# Designing a Minibinder Against FlgE

The target is the flagellar biosynthesis protein FlgE from Pseudomonadota.

Target sequence: MNINPLASATNLITSAQQKADTAAQTIARLPVQNQEVGSTESFQATDLFKPVLSLKEAELETSAATKIIQAHDKTLGSLLDIKA

Starting binder sequence: DERLKRRLRRQIEMNKAMIEAIEDIIRSHRAAIAQLPPDSPRAINLREAIRLYREAIGIYRRENRLLREAIRLL

Backbone model:
């Protein structure tokens, strides 16, 4: 078990999960609202722009977090940087 | 950190559930399109929605690859 530099990666993952969760709730809600009275013909594909953008942002934050973990693991798990 | 790994695994499962839900929405939209005139505004709108839903599925799949990699490294 490596020394954990994970605070920054954890913060990024937490932010990404919140964005992805919010986007998922929006996406799931859109079909239900379209089945309810009052908006059945008002669903627009453009209603998906914001949740899809939030998902892209979440992916980028997850990628950044994974790169932090990769760099930390390579520093500790690889002997190349330290020269045994 | 086992807590972080559990969070990542839970997120992977939630993402998989969202992919399946979106695939079901796509199938429903395709069925609705089959009952519409091909150039109707509703058919056009539903096809555009399908494109965006597929983009969301792609994002969830890429995120799951990243999360699995992170778990492997932790």
């Amino acid at each position: 078990m490596n020394i954990n530099p994970l605070a920054s990666a954890t913060n990024l993952i937490t932010s990404a999960q919140q964005k992805a969760d919010t986007a998922a709730q929006t996406i799931a809600r859109l079909p239900v609202q379209n089945q309810e009275v009052g908006s059945t013909e008002s669903f627009q594909a453009t209603d998906l722009f914001k949740p899809v953008l939030s998902l892209k942002e979440a992916e980028l934050e997850t990628s950044a977090a994974t790169k932090i973990i990769q760099a930390h693991d390579k520093t500790l798990g690889s002997l190349l940087d330290i020269k045994a | 950190d086992e807590r972080l790994k559990r969070r990542l695994r839970r997120q992977i499962e939630m993402n998989k559930a969202m992919i399946e839900a979106i695939e079901d929405i796509i199938r429903s939209h395709r069925a609705a399109i089959a009952q519409l005139p091909p150039d109707s505004p509703r058919a056009i709108n539903l096809r555009e929605a399908i494109r965006l839903y597929r983009e969301a599925i792609g994002i969830y799949r890429r995120e799951n690859r990243l999360l699995r990699e992170a778990i492997r490294l932790l």

Every structure and every binding effect described here is a computed prediction, not a laboratory measurement.

## 1. R7M

The first candidate changed R7, in helix 1 of the binder, to methionine. The arginine had hydrogen-bonded to T14 and Q17 of the target. By the score, the substitution made no real difference, and R7 stayed. In the model, M7 gave up both hydrogen bonds and lay against the target's T10, I13 and T14 instead. Nonpolar contact probably made up for the lost polar contact.

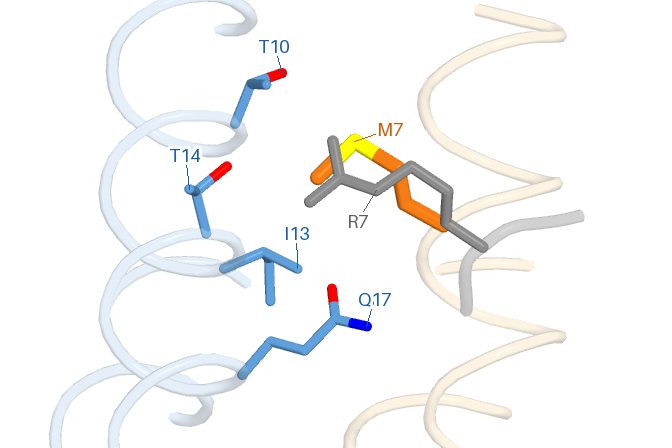
Close-up of R7M, with the old side chain in gray, the new one in orange and target residues T10, I13, T14 and Q17 in blue. Throughout, dashed lines are the polar contacts of just the one model drawn; the text follows the consensus of the predictions, so the two can differ.

## 2. M18E

M18 sits further along helix 1, where it rested on A24 and I27 of the target. This candidate replaced it with glutamate. It ranked lower than the best design so far in predicted binding, so the methionine was kept. E18 had no lasting contact with the target, and the binder settled in a different pose. A likely reason is that a charged side chain is poorly suited to a spot lined by alanine and isoleucine.

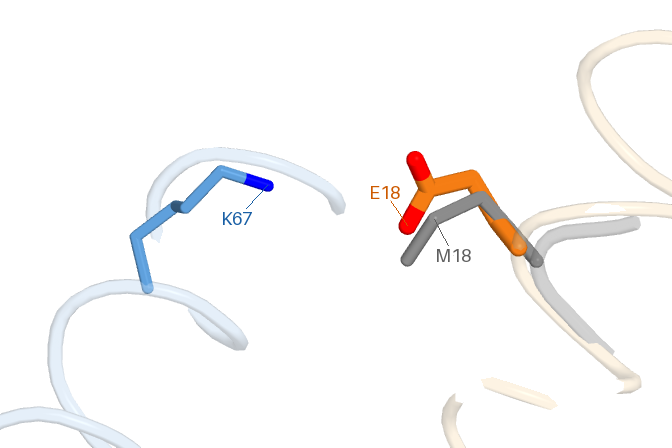
Close-up of M18E, with the old binder laid onto the new pose and target residue K67 drawn.

## 3. R7Q + A49V + R62F

Three substitutions were made together. R7 hydrogen-bonded to the target's T14 and Q17. In helix 2, A49 sat against F43 and A45, while R62 formed a salt bridge with E59. The candidate was far inferior by the score, and none of the three was carried forward. The prediction did not settle on a trustworthy complex, so there are no new contacts to interpret. R62F does remove a positive charge that had faced an acidic residue, but nothing here separates its effect from those of the other two.

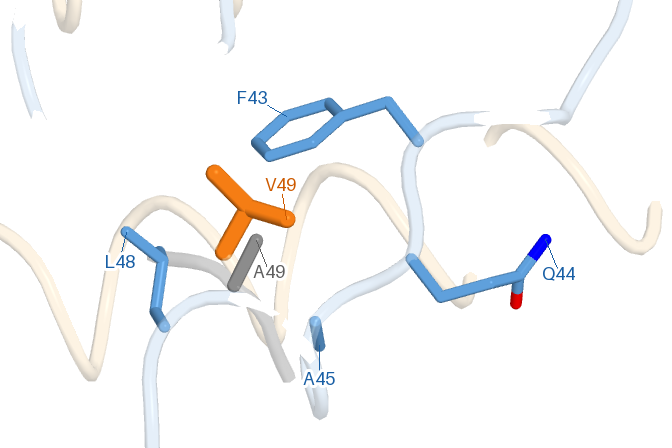
Close-up of A49V, with target residues F43, Q44, A45 and L48 drawn.

## 4. Y60F

Y60, in helix 2, leaned on L55 of the target. Phenylalanine keeps the aromatic ring and drops only the hydroxyl. Even so, the candidate ranked lower in predicted binding, and Y60 was retained. F60 still touched L55 and also reached the target's A24, so the contacts do not explain the drop.

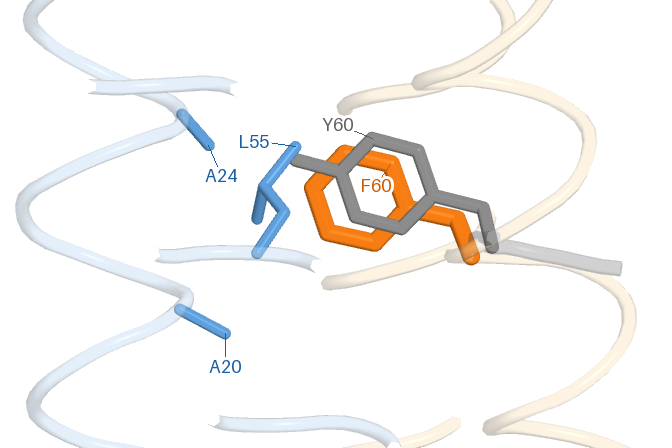
Close-up of Y60F, with target residues A20, A24 and L55 drawn.

## 5. E63I

E63, one turn further along helix 2 than Y60, touched the target's T62 and hydrogen-bonded to it. The substitution put isoleucine there. This candidate was superior by the score and became the best design so far, so I63 was carried forward. The new side chain left T62 and settled against A58 and E59 of the target. The gain may come partly from removing a negative charge close to E59, which is itself acidic.

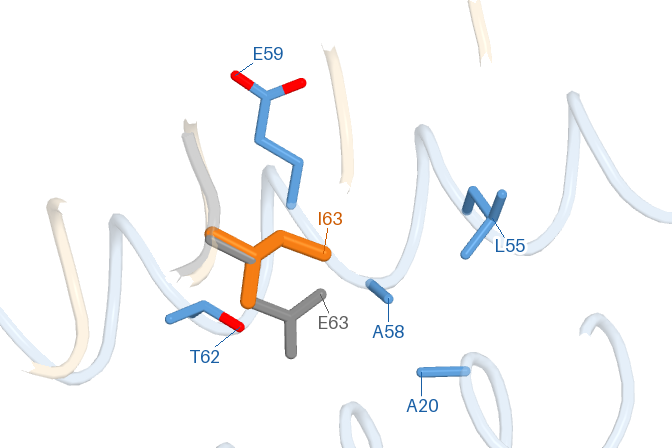
Close-up of E63I, with target residues A20, L55, A58, E59 and T62 drawn.

## 6. N45A

N45 lies near the start of helix 2. Its side chain hydrogen-bonded to the target's backbone at F43 and A45, and it also rested on Q44. Alanine cannot make those bonds. The candidate ranked lower than the best design so far in predicted binding, and N45 stayed. A45 of the binder made only slight contact with A45 of the target, and the neighboring A49 lost its own contact with that residue. The missing hydrogen bonds are the probable cause.

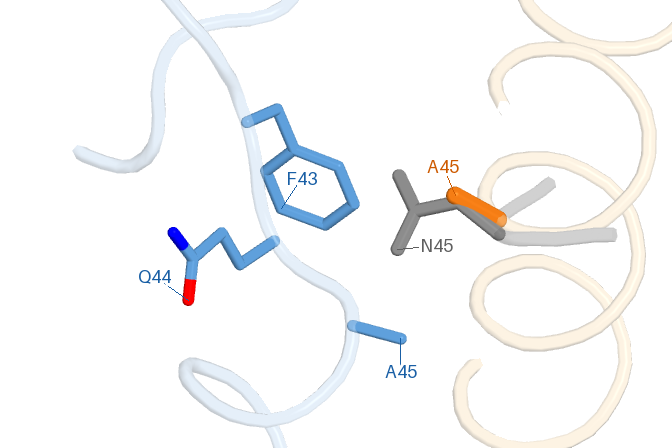
Close-up of N45A, with target residues F43, Q44 and A45 drawn.

## 7. Y60M

Position 60 was tried again, this time with methionine, in the design that now carried I63. The tyrosine was still resting on the target's L55. By the score the two designs were level, and Y60 was kept. M60 touched both A24 and L55. Elsewhere, L4 and I25 of the binder gained contacts with T10 and A28, while M18 lost I27, I63 lost A58 and E55 lost its salt bridge with K56. These gains and losses may roughly cancel. A flexible nonpolar side chain seems tolerable here.

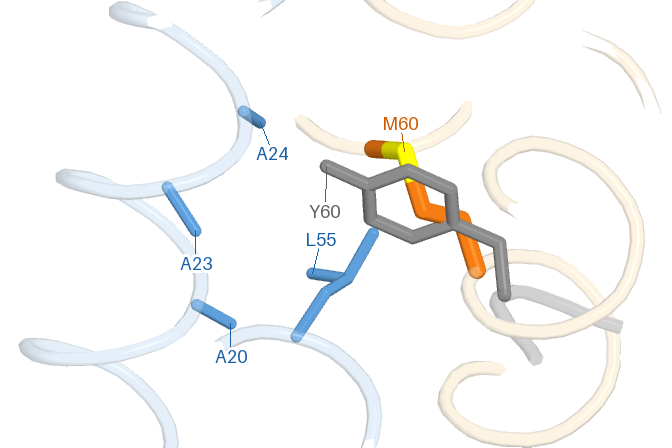
Close-up of Y60M, with target residues A20, A23, A24 and L55 drawn.

## 8. E48W + A56Y + L66N

All three substitutions fell in helix 2. E48 rested on the target's A45, A56 only grazed V52 and L55, and L66 sat against T62 and S63 while its backbone hydrogen-bonded to T66. The candidate ranked far lower in predicted binding, and all three were dropped. W48 found no stable partner on the target. Y56 made many contacts, among them I27, L48, P51, V52 and L55, and N66 kept those of the leucine. However, N45 lost its hydrogen bonds to the backbone of F43 and A45. That loss may have contributed, though the three changes cannot be told apart.

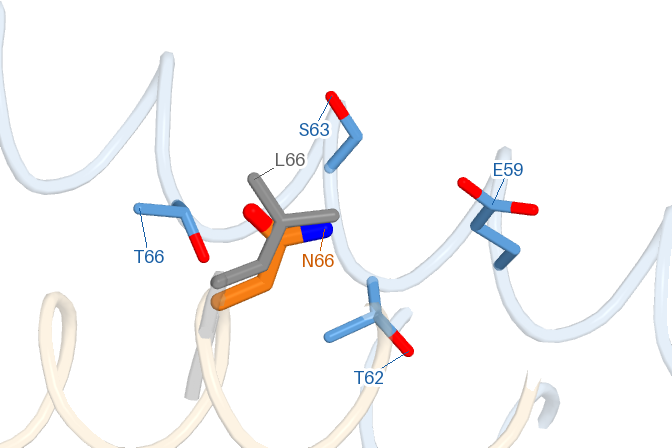
Close-up of L66N, with target residues E59, T62, S63 and T66 drawn.

## 9. R7M

R7M came up a second time, now alongside I63. The arginine's side chain hydrogen-bonded to T14 and Q17 of the target, and its backbone also bonded to Q17. Once more the score hardly moved, and R7 remained. This time M7 made only light contact with T10, I13, T14 and Q17, while the binder's Y60 gained a hydrogen bond to the backbone of A20. As before, the arginine's polar contacts appear replaceable.

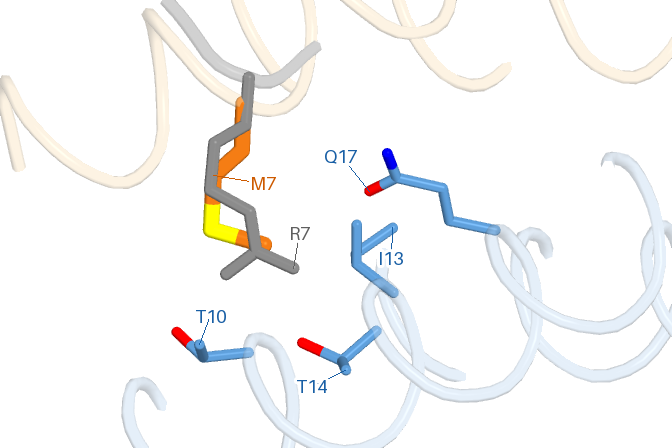
Close-up of R7M in the design carrying I63, with target residues T10, I13, T14 and Q17 drawn.

## 10. Q11Y + M18S + I25L

Three helix 1 positions changed at once. Q11 rested on the target's Q17, M18 covered A24 and I27, and I25 just reached I27. Together the substitutions ranked higher in predicted binding. This candidate became the best design so far, and Y11, S18 and L25 were all carried forward. Y11 spread over I13, T14 and Q17, and L25 sat more firmly on I27, whereas S18 kept only a faint touch on A24. Other binder residues gained contacts too: L4 with T10, N15 with Q17 through a hydrogen bond, and H29 with P31. The larger side chain at 11 may have helped, but the trial does not show which change mattered.

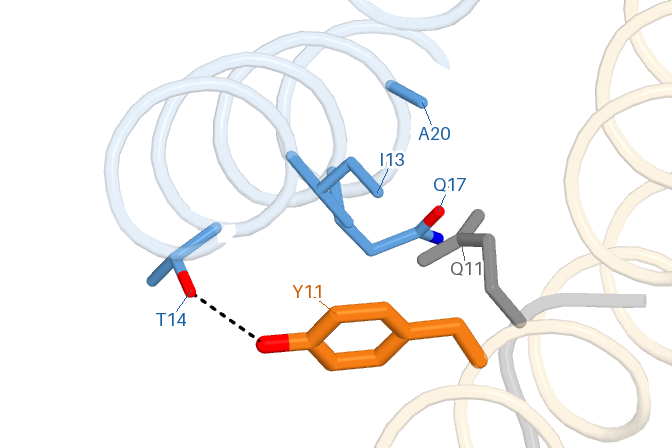
Close-up of Q11Y, with target residues I13, T14, Q17 and A20 drawn.

## 11. L4I + L46I + Y60L

In helix 1, L4 touched the target's T10. In helix 2, L46 brushed F43, and Y60 now hydrogen-bonded to the backbone of A20 and A24 while resting on A20 and L55. The combined candidate was neither superior nor inferior by the score, so the original three residues stayed. I4 kept T10, I46 lost its slight contact, and L60 held only L55. The hydrogen bonds from Y60 disappeared without a visible penalty, although a benefit from another change could be hiding one.

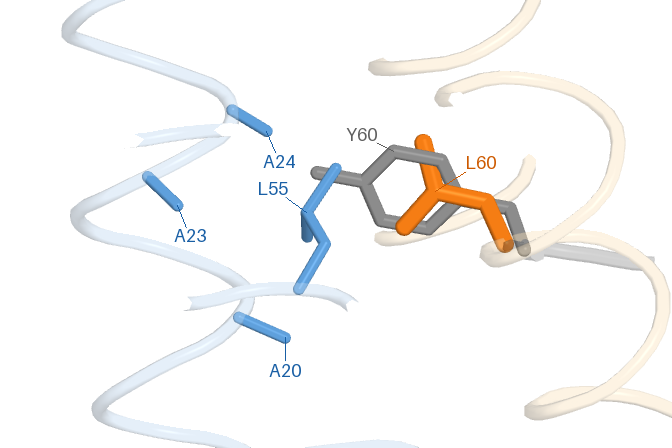
Close-up of Y60L, with target residues A20, A23, A24 and L55 drawn.

## 12. L8A

L8, in helix 1, rested on I13 of the target. Alanine cut this side chain back to a single methyl group. The ranking was essentially unchanged, and L8 was kept. A8 had no lasting contact with the target. The leucine's contact with I13 therefore seems to add little to predicted binding, perhaps because other binder residues also cover I13.

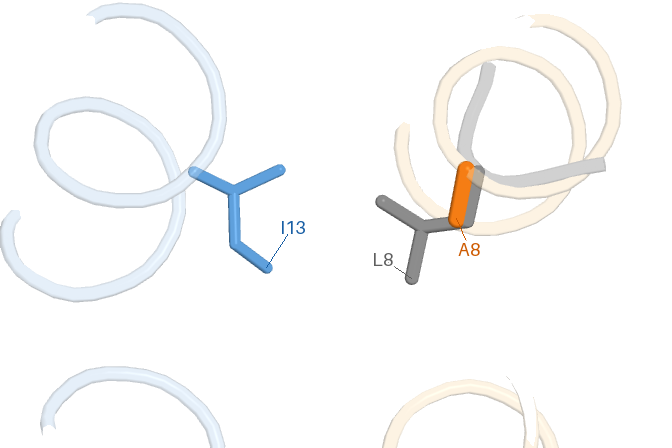
Close-up of L8A, with target residue I13 drawn.

## 13. Y11W + L52G + E55K

Y11 covered I13, T14 and Q17 of the target. In helix 2, L52 sat on A45, L48 and F49, and E55 touched V52 and formed a salt bridge with K56. With all three replaced, the score came out about even, and none was adopted. W11 shifted toward I13, A16, Q17 and A20. G52 kept only traces of contact, and K55 gave up the salt bridge. L4 and N15 also lost their contacts with T10 and Q17. The contacts do not explain why so much loss cost so little.

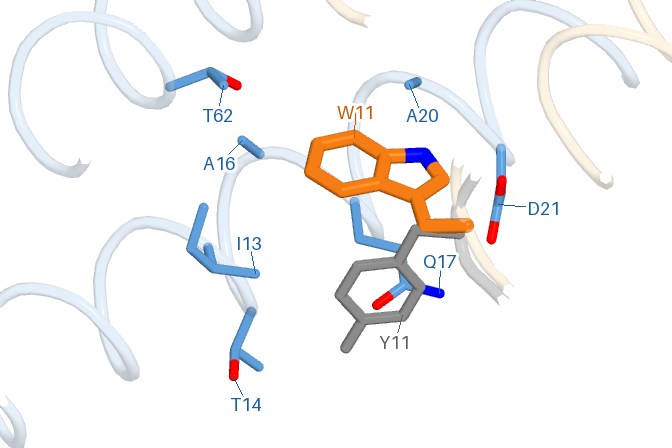
Close-up of Y11W, with target residues I13, T14, A16, Q17, A20, D21 and T62 drawn.

## 14. L73N

L73, near the end of helix 2, lay against I69 and Q70 of the target. Asparagine is similar in size but polar. The candidate matched the best design so far by the score, and L73 stayed. N73 exchanged I69 for D73 of the target and kept Q70. Nearby, the binder's E69 gained a hydrogen bond to Q70, and its A70 came to rest on T66. The polar surroundings probably make asparagine acceptable.

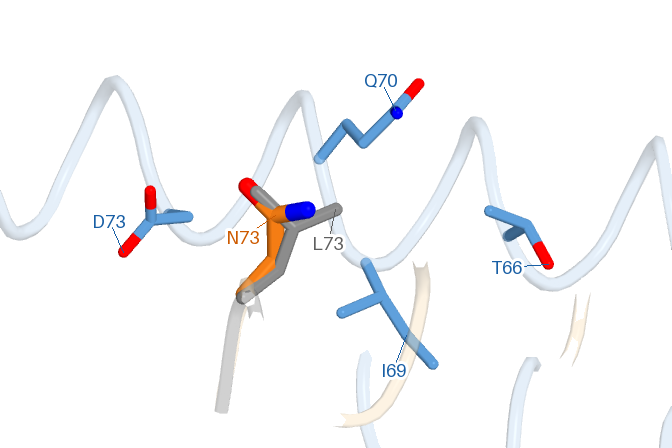
Close-up of L73N, with target residues T66, I69, Q70 and D73 drawn.

## 15. Y11F + E55Y + A56L

Y11 again faced I13, T14 and Q17 of the target, E55 held V52 and its salt bridge with K56, and A56 only skimmed I27 and L55. The three substitutions together left the ranking where it was, and none was kept. F11 made the same contacts as the tyrosine. Y55 touched V52 and K56 without a salt bridge, and L56 filled in against I27, V52 and L55. The extra nonpolar contact at 56 may have offset the lost charge pairing at 55.

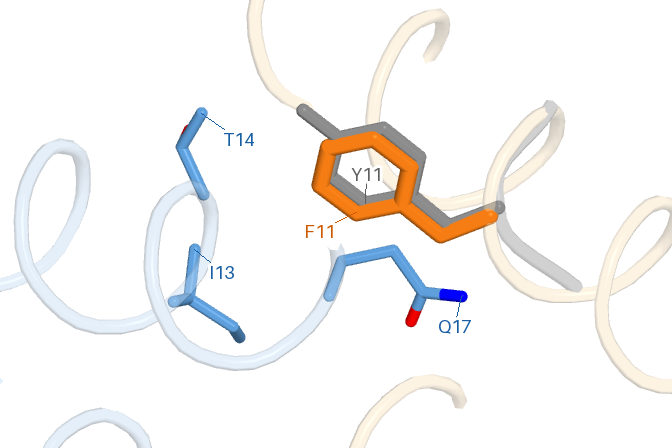
Close-up of Y11F, with target residues I13, T14 and Q17 drawn.

## 16. M14K + A56I + I63R

M14, in helix 1, lightly touched the target's Q17 and D21. A56 skimmed I27 and L55, and I63 covered A58 and E59. By the score, this candidate was on a par with the best design so far, which was left as it was. K14 formed a salt bridge with D21, and I56 rested on I27, V52 and L55. R63 reached A16, A58 and E59 and hydrogen-bonded to Q17 and T62. Against that, I22 lost I27 and E55 lost V52. Arginine may suit position 63 because its positive charge lies near E59.

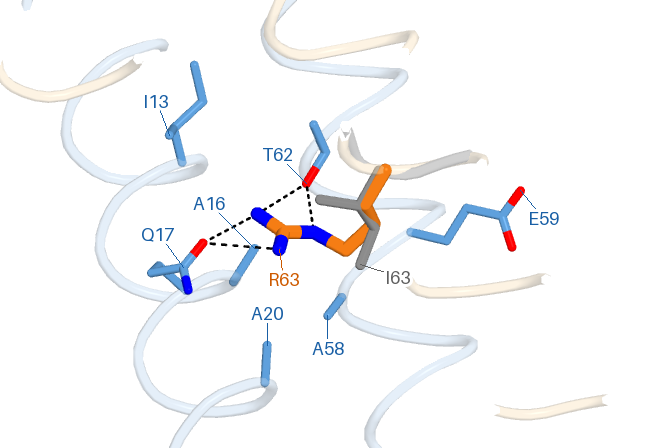
Close-up of I63R, with target residues I13, A16, Q17, A20, A58, E59 and T62 drawn.

## 17. Y11T

Here Y11 changed alone, to threonine, a much smaller side chain. The tyrosine had covered I13, T14 and Q17 of the target. The score barely registered the change, and Y11 was retained. T11 kept Q17, with a hydrogen bond, but lost I13 and T14. N15 lost its hydrogen bond to Q17, while I63 gained contact with T62. Holding on to Q17 may be enough at this position.

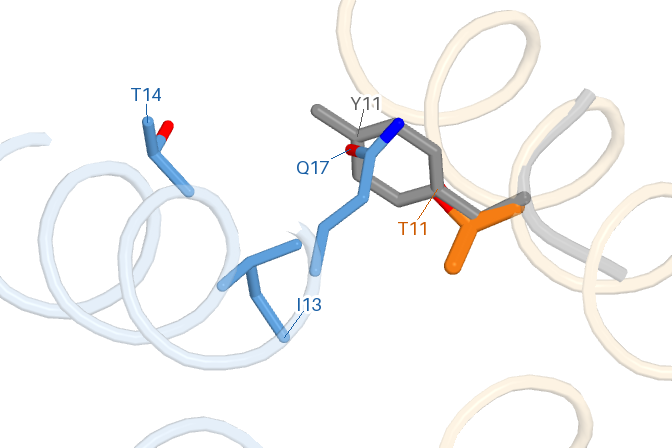
Close-up of Y11T, with target residues I13, T14 and Q17 drawn.

## The best design overall

The best design carries Q11Y, M18S, I25L and E63I, and it ranks far higher than the starting design in predicted binding.

Final binder sequence: DERLKRRLRRYIEMNKASIEAIEDLIRSHRAAIAQLPPDSPRAINLREAIRLYREAIGIYRRINRLLREAIRLL

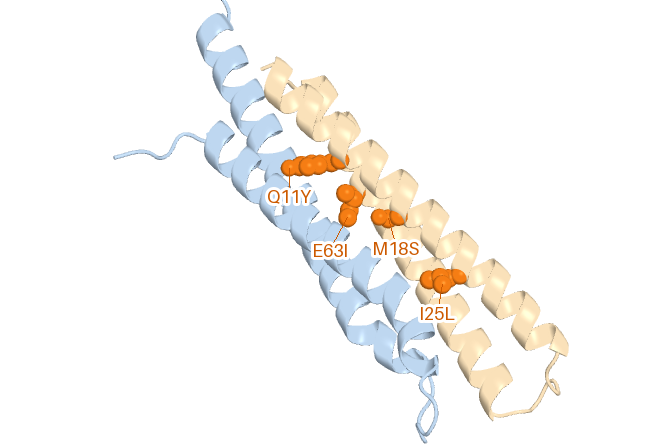
The whole final complex, with the target in pale blue, the binder in pale orange and the side chains that differ from the start as orange spheres.

## What this target wants from a binder

The clearest needs are in helix 2. At position 45, the predictions favor a side chain that can hydrogen-bond to the target's backbone at F43 and A45; asparagine does this, and alanine ranked lower. At 63, they favor isoleucine over glutamate beside the target's E59. Arginine also held its rank there, though only in combination, so the safest reading is to avoid an acid.

In helix 1, position 18 faces A24 and I27 and should not carry a negative charge. Serine was accepted there as part of a better trio with Y11 and L25, whose separate contributions are unknown. Position 11 tolerates tyrosine or threonine, and in combinations tryptophan or phenylalanine, so contact with Q17 matters more than any one ring.

Several positions are forgiving. Methionine can replace R7, alanine can replace L8 and asparagine can replace L73 with little predicted change. Position 60 is less predictable: phenylalanine ranked lower, yet methionine, and leucine in a combination, held level.

Two combinations call for caution: R7Q + A49V + R62F and E48W + A56Y + L66N both ranked far lower. Their individual culprits remain unknown, but the predictions favor leaving A49, R62, E48 and L66 alone and, at 56, choosing leucine or isoleucine over tyrosine if alanine is changed at all.